The starting design was a 117-residue nanobody, modelled against the ATP synthase epsilon chain from Actinomycetota.

Target sequence: MAAAPMHIEVVSAESHVLSADVTEVYARSVEGEIGILAGHQPAVIALDIAPVRVVLADGTSQRIAVHRGTLFVDQEGQVILLADIAELESEIDPERARKKRADLEQRLEQGEDELLRASLAKQNVRLQVVDDAPTADA

Starting nanobody: QVQLQESGGGLVQAGGSLRLSCKASGITLSSYTTTWYRQAPGKERELVALIRTKGFTPTVDSVKGRFTISRDNVQNTVYLEMNNLKPEDTAVYYCNAYNWATKADYWGQGTQVTVSS

Modelled complex:
């Protein structure tokens, strides 16, 4: 059984992040976890702020911190991820993300703020991607 | 010298239509992923639609069914057809061309779209 590759491109408002042949794409949609394999029906899937994991044709994985993205799948195995922000694991500085998270947590002790909460969620997904400080609960 | 030149912007009433053009010189757009972005005053830039070298043409949910991206290889031009325009579509629209193999990354200067209510 051939692992007929899909091809993913990940593009954000700021940059073109990834173009690669992949066999699997895993993401969190607004309705739950989803996996895309070769032969998947065409789909348009709204994503949460959560890691996306792709399995490359050589069997290795890459993880991507994604911020309010949409995943598009066509009948030919072409996959496009359009996101407000998308960051490869290798592009994330874990020390900077931890410092920002600590600062945001301290500021939120002074009062609830929706913009600070969104910024904190961004740091948490960055850290989930690099496995430095995964959240203990879901 | 590579240039991307956007045109077709302007003022239009809500419900109206515009067609934006991104004409390239110095590169062949069929070898590039071409993306339309937009940025409204005081807001972050957002991706609108993308056309790959193979012609798969996703659009973001906020413009689904209203905007269509296409490419004319003879004219070396990418279009954004915008229908049923809403005041929320008011922004400067930018064309971007990107080549994954070379990492070449070109931007136009933008064209203003203003939708009045």
């Amino acid at each position: 059984m051939a692992a007929a590759p899909m091809h993913i491109e990940v593009v954000s408002a700021e940059s073109h992040v990834l173009s690669a042949d992949v066999t699997e794409v895993y993401a969190r949609s607004v309705e739950g976890e989803i996996g895309i394999l070769a032969g998947h029906q065409p789909a348009v899937i709204a994503l949460d702020i959560a890691p996306v994991r792709v399995v490359l044709a050589d069997g290795t994985s890459q993880r991507i911190a994604v911020h309010r993205g949409t995943l598009f799948v066509d009948q030919e195995g072409q996959v496009i991820l359009l996101a407000d922000i998308a960051e490869l694991e290798s592009e994330i500085d874990p020390e900077r993300a931890r410092k920002k998270r600590a600062d945001l947590e301290q500021r939120l002790e002074q009062g609830e703020d929706e913009l600070l909460r969104a910024s904190l969620a961004k740091q948490n997904v960055r850290l989930q991607v690099v496995d430095d400080a995964p959240t203990a609960d879901a | 010298q590579v240039q991307l030149q956007e045109s077709g912007g302007g003022l239009v009433q809500a419900g109206g239509s515009l067609r934006l053009s991104c004409k390239a010189s110095g590169i062949t757009l069929s070898s590039y992923t071409t993306t339309w972005y937009r940025q409204a005053p005081g807001k972050e830039r957002e991706l609108v639609a993308l056309i790959r070298t193979k012609g798969f043409t996703p659009t973001v949910d906020s413009v689904k069914g209203r905007f269509t991206i296409s490419r004319d290889n003879v004219q070396n031009t990418v279009y954004l057809e915008m229908n049923n325009l809403k005041p929320e579509d008011t922004a400067v629209y930018y064309c971007n061309a990107y080549n994954w193999a070379t990492k070449a990354d070109y931007w136009g200067q933008g064209t203003q779209v203003t939708v009045s209510s």

The nanobody, numbered sequentially here rather than by an antibody scheme, sat across a patch made mostly of β-strands. Its framework residues Tyr37 and Arg45 hydrogen-bonded to the backbone of target Ser12 and Ala13, respectively, while Leu47 covered target Val11 and Leu82. In CDR2, Leu50, Phe56 and Pro58 met a largely hydrophobic surface, and Arg52 paired with target Glu9. In CDR3, Asn96, Tyr98 and Trp100 gathered around target His16.

All structures and binding outcomes here were computed, and none has been measured. Each variant was made from the best design so far, the baseline, and compared with it.

## Variant 1: W100F

Relative to the baseline, W100F was predicted to bind worse. The binder's Trp100 had lain across target Glu9 and the strand from His16 to Ser19. Phenylalanine kept most of this but lost Val17. Although binder Thr33 gained a hydrogen bond to target Glu9 and binder Leu50 reached target Ile80, the smaller ring apparently covered the strand less well.

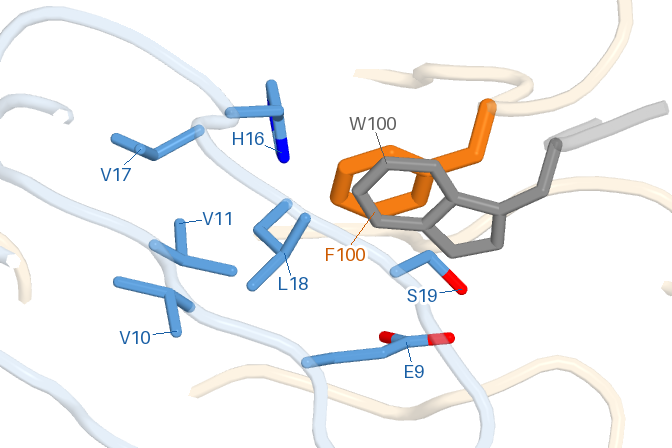
W100F near target Glu9 and His16 to Ser19, with the old side chain gray, the new one orange and target residues blue. These views use one predicted model apiece and draw its polar contacts as dashes; the discussion ignores those that don't recur across predictions.

## Variant 2: W100L

Put simply, W100L made the modelled binder stick far less tightly. No reliable pose emerged, so there were no new contacts to read. Leucine is hydrophobic but lacks a flat ring, and the decline from tryptophan through phenylalanine to leucine suggested that this site needed a broad aromatic face.

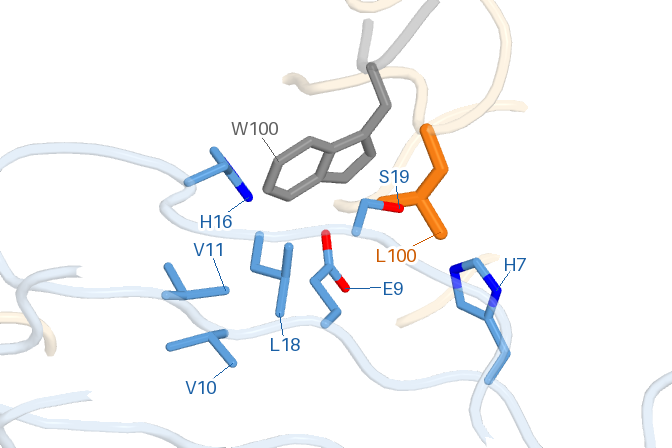
W100L with target Glu9, Val11, His16, Leu18 and Ser19.

## Variant 3: P58L

With P58L in CDR2, the binder was expected to hold the target far less strongly. Pro58 had nestled against target Phe72, Ile80 and Leu82, and the leucine variant could not be placed with confidence. Leucine should suit such greasy neighbours, so proline's compact shape or its restraint on the backbone probably mattered.

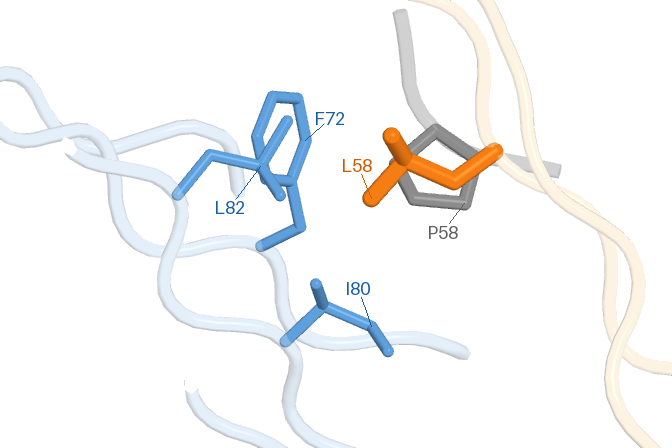
P58L with target Phe72, Ile80 and Leu82.

## Variant 4: D105H

The D105H variant was computed to bind more weakly than the baseline. Neither side chain at this CDR3 position touched the target consistently. Elsewhere, binder Asn96 lost its hydrogen bond to target His16, binder Arg52 no longer lay against target Gln78, and binder Leu50 shifted from target Val11 to Ile80. The effect seemed indirect, perhaps through the shape of CDR3.

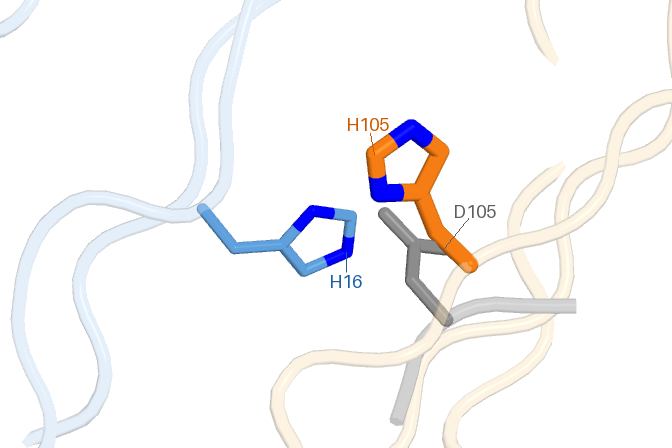
D105H with target His16.

## Variant 5: Y98F

Engineered into the baseline, Y98F left predicted binding about the same. Phenylalanine rested against target His16 just as the binder's Tyr98 had, which suggested that the hydroxyl added little. With nothing gained, the baseline kept its tyrosine.

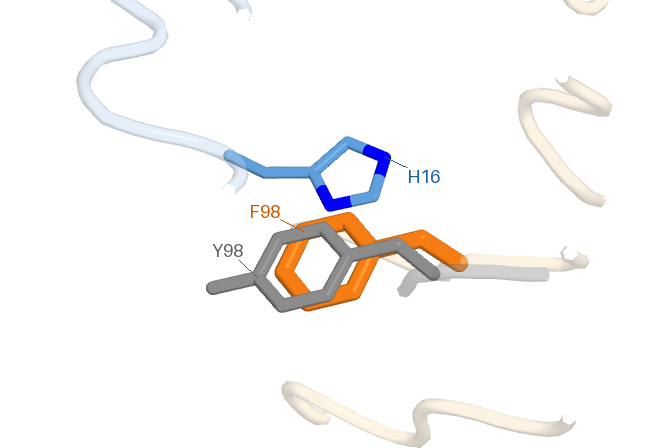
Y98F with target His16.

## Variant 6: R52W

Compared with the baseline, R52W was predicted to bind far worse. The binder's Arg52 had made a salt bridge with target Glu9, hydrogen-bonded to Gln78 and leaned on Ile80. Tryptophan gave no dependable pose. The swap both removed the charge and introduced a rigid, bulky ring, and this variant alone could not separate the two effects.

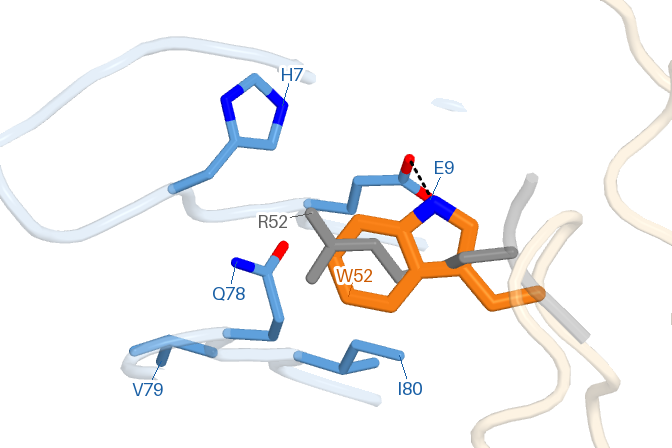
R52W with target Glu9, Gln78 and Ile80.

## Variant 7: R52Y

R52Y made the binder stick far less tightly in the prediction. Tyrosine's hydroxyl could in principle have bonded to target Glu9 or Gln78, yet the model again found no convincing placement. A ring may simply not have fitted where the flexible arginine had threaded between those residues and Ile80.

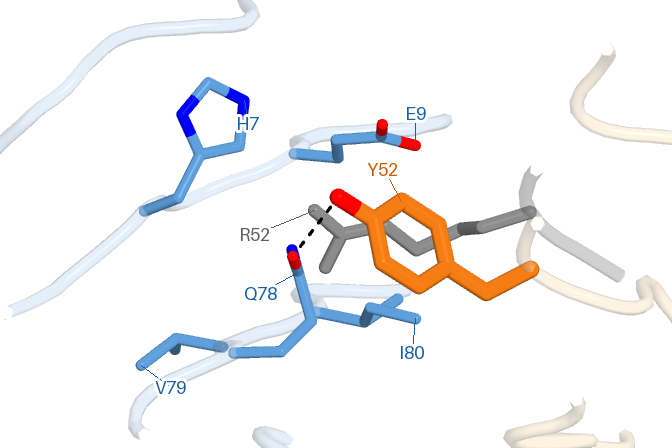
R52Y with target Glu9, Gln78 and Ile80.

## Variant 8: Y98Q

Given the Y98Q swap, the binder was expected to bind much less strongly. The tyrosine ring had rested on target His16, whereas glutamine left the pose uncertain. Since phenylalanine had been tolerated, the likely problem was trading a flat aromatic surface for a flexible polar chain.

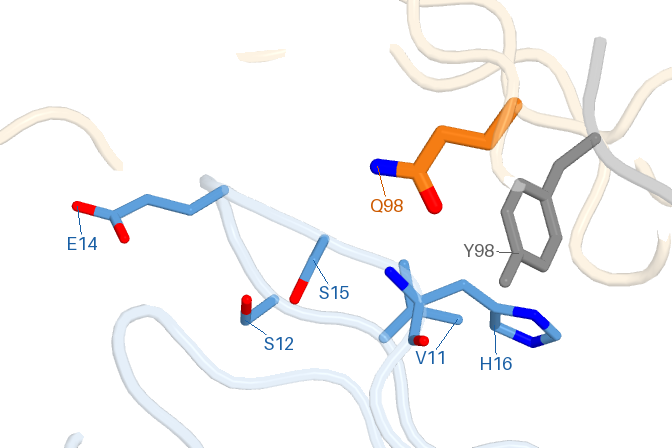
Y98Q with target Val11, Ser12, Glu14, Ser15 and His16.

## Variant 9: L50F

The L50F variant came out far weaker than the baseline in the calculation. The binder's Leu50 had sat against target Val11, and with phenylalanine no trustworthy complex was obtained. Both side chains are hydrophobic, so I suspect the larger ring crowded a closely fitted spot.

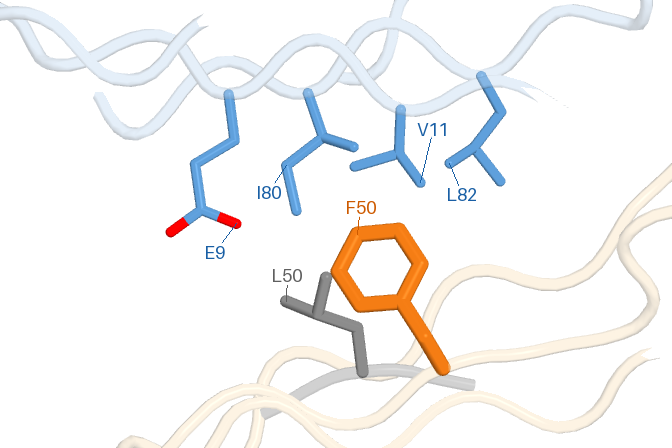
L50F with target Glu9, Val11, Ile80 and Leu82.

## Variant 10: F56N

Introduced into CDR2, F56N loosened predicted binding. The binder's Phe56 had spread over target Phe72, Val73, Asp74, Gln78 and Ile80. Asparagine gave up that coverage for a hydrogen bond to Asp74. An exposed hydrogen bond competes with water, and this one probably could not repay the loss of buried surface.

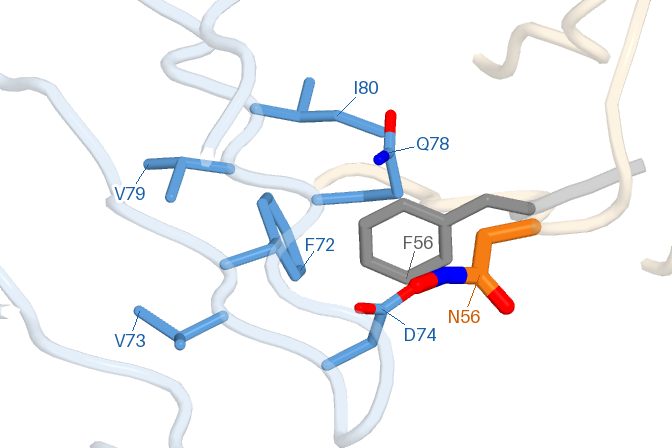
F56N with target Phe72, Val73, Asp74, Gln78 and Ile80.

## Variant 11: P58E

Against the baseline, P58E was predicted to bind far worse. The variant had no credible pose. Glutamate would have brought a charge to the hydrophobic patch of target Phe72, Ile80 and Leu82, but leucine had fared badly too, so losing proline itself was the simplest shared explanation.

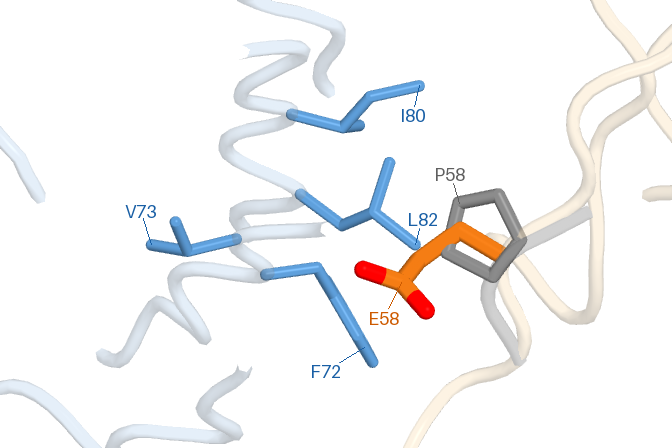
P58E laid onto the earlier design's pose, with target Phe72, Ile80 and Leu82.

## Variant 12: F56M

In short, F56M made the modelled binder stick more tightly. Methionine kept the phenylalanine's contacts with target Phe72, Val73, Asp74, Gln78 and Ile80, and also reached Val79. Taken with the asparagine result, this suggested that the site wanted nonpolar coverage, which a flexible chain could supply better than a stiff ring. F56M was carried forward into the baseline.

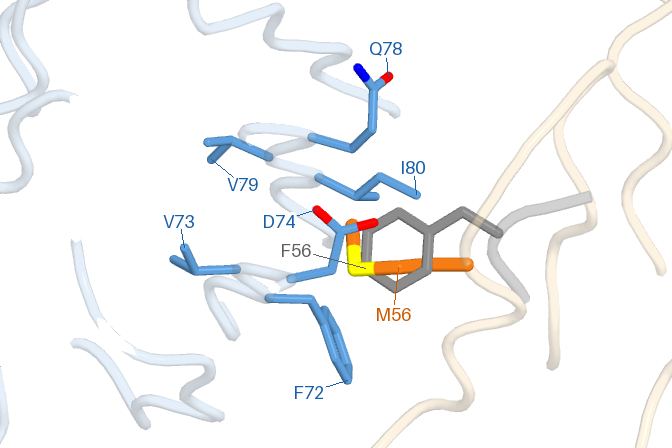
F56M with target Phe72 to Asp74 and Gln78 to Ile80.

## Variant 13: N96H

With N96H added, the binder was expected to bind less strongly. Its Asn96 had hydrogen-bonded to target His16, whereas the new histidine only grazed that residue. Histidine can form hydrogen bonds too, but its ring presumably could not reproduce the geometry of the small amide.

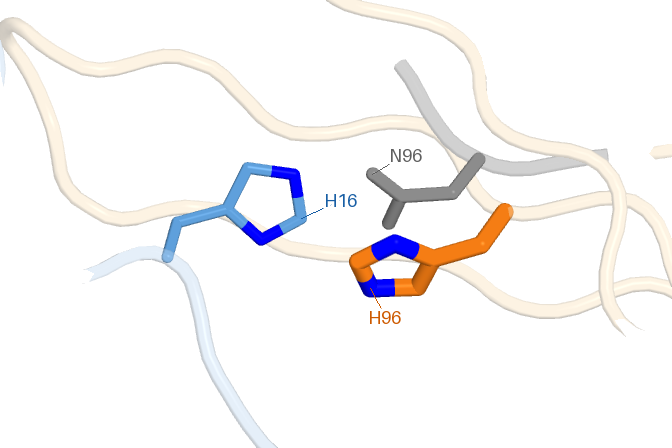
N96H with target His16.

## Variant 14: W100L

Evaluated again, now alongside Met56, W100L was computed to bind far more weakly than the baseline. Here the binder's Trp100 had hydrogen-bonded to target Glu9 as well as covering His16 to Ser19. Leucine could offer neither the indole NH nor the broad face, and once more no reliable pose emerged.

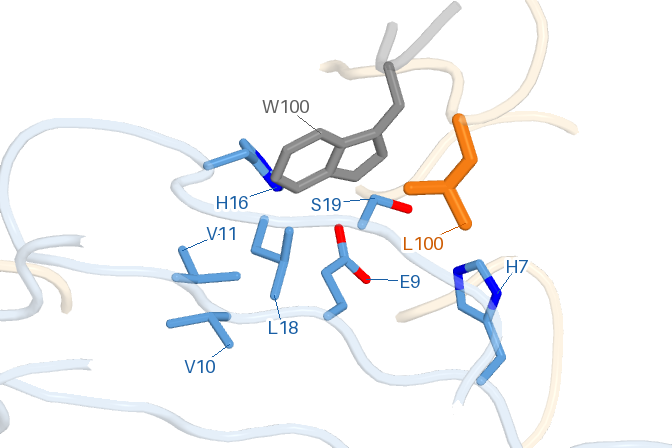
W100L with target Glu9, Val11, His16, Leu18 and Ser19.

## Variant 15: Y98N

Built into the baseline, Y98N weakened predicted binding. Asparagine still touched target His16, but binder Trp100 lost its contact with His16 and both its packing and hydrogen bond with Glu9. Binder Thr33 moved in against those target residues and bonded to Glu9. The ring at 98 may therefore have helped to position Trp100.

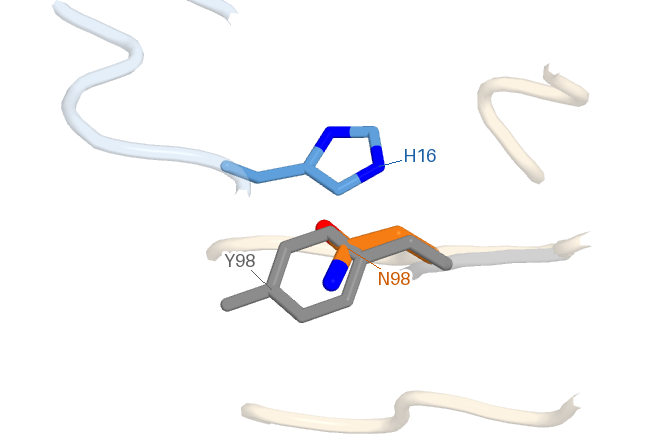
Y98N with target His16.

## Variant 16: R52T

Relative to the baseline, R52T was predicted to bind better. Threonine stayed against target Glu9 and Ile80 but gave up arginine's salt bridge and its contacts with Gln78. Binder Thr33 gained a hydrogen bond to Glu9, while binder Met56 lost touch with target Val79.

The salt bridge was thus dispensable, which pointed to bulk as the trouble with tryptophan and tyrosine. A small side chain may have let the surfaces settle together. The Thr33 bond was unlikely to be the whole explanation, since it had also appeared with W100F and Y98N. R52T joined F56M in the baseline.

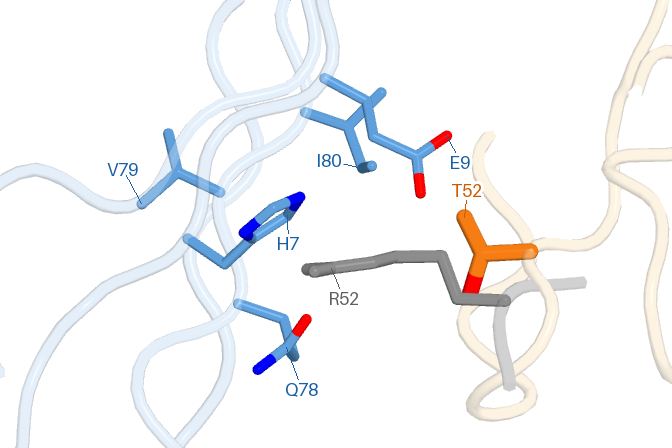
R52T with target Glu9, Gln78 and Ile80.

## Variant 17: Y98I

Put simply, Y98I made the modelled binder stick far less tightly. Isoleucine still touched target His16, while binder Thr52 lost contact with target Glu9 and binder Trp100 with target Val17. These modest changes did not fully explain so large a drop, though they fitted the pattern that only an aromatic ring had served well at 98.

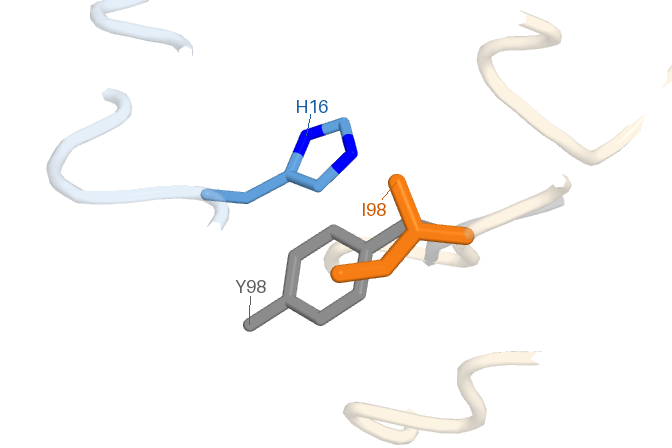
Y98I with target His16.

## The final design and what the target wants

The best design carried F56M and R52T. It was predicted to bind far better than the start, with a confidently modelled interface.

Final nanobody: QVQLQESGGGLVQAGGSLRLSCKASGITLSSYTTTWYRQAPGKERELVALITTKGMTPTVDSVKGRFTISRDNVQNTVYLEMNNLKPEDTAVYYCNAYNWATKADYWGQGTQVTVSS

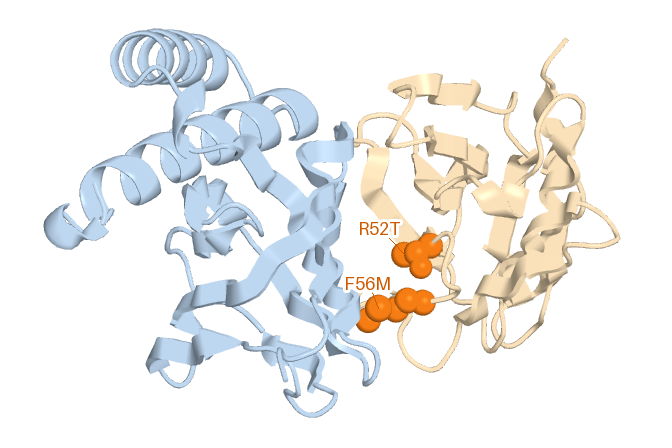
The final complex, with the target pale blue, the binder pale orange and the side chains changed by R52T and F56M as orange spheres.

The predictions favored a close, nonpolar fit over target Val11, Phe72, Ile80 and Leu82. On the binder, that meant leucine at 50, proline at 58 and a flexible hydrophobic chain such as methionine at 56, with the untested Leu47 completing the cover. At 52, a small threonine was preferred even to a salt-bridging arginine, leaving target Glu9 to hydrogen-bond with binder Thr33 and Trp100.

Along target His16 to Ser19, the predictions favored a broad tryptophan at binder position 100, tyrosine or phenylalanine at 98, and a hydrogen-bonding asparagine at 96. Binder Asp105 was better kept than changed to histidine, despite making no steady contact. Binder Glu44 ended up near the like-charged target Glu14, but no variant tested whether that mattered.

The changes to avoid, by these predictions, were aromatic bulk at binder positions 50 and 52, a short polar side chain at 56, replacing Pro58, and removing the ring at 98 or shrinking the one at 100.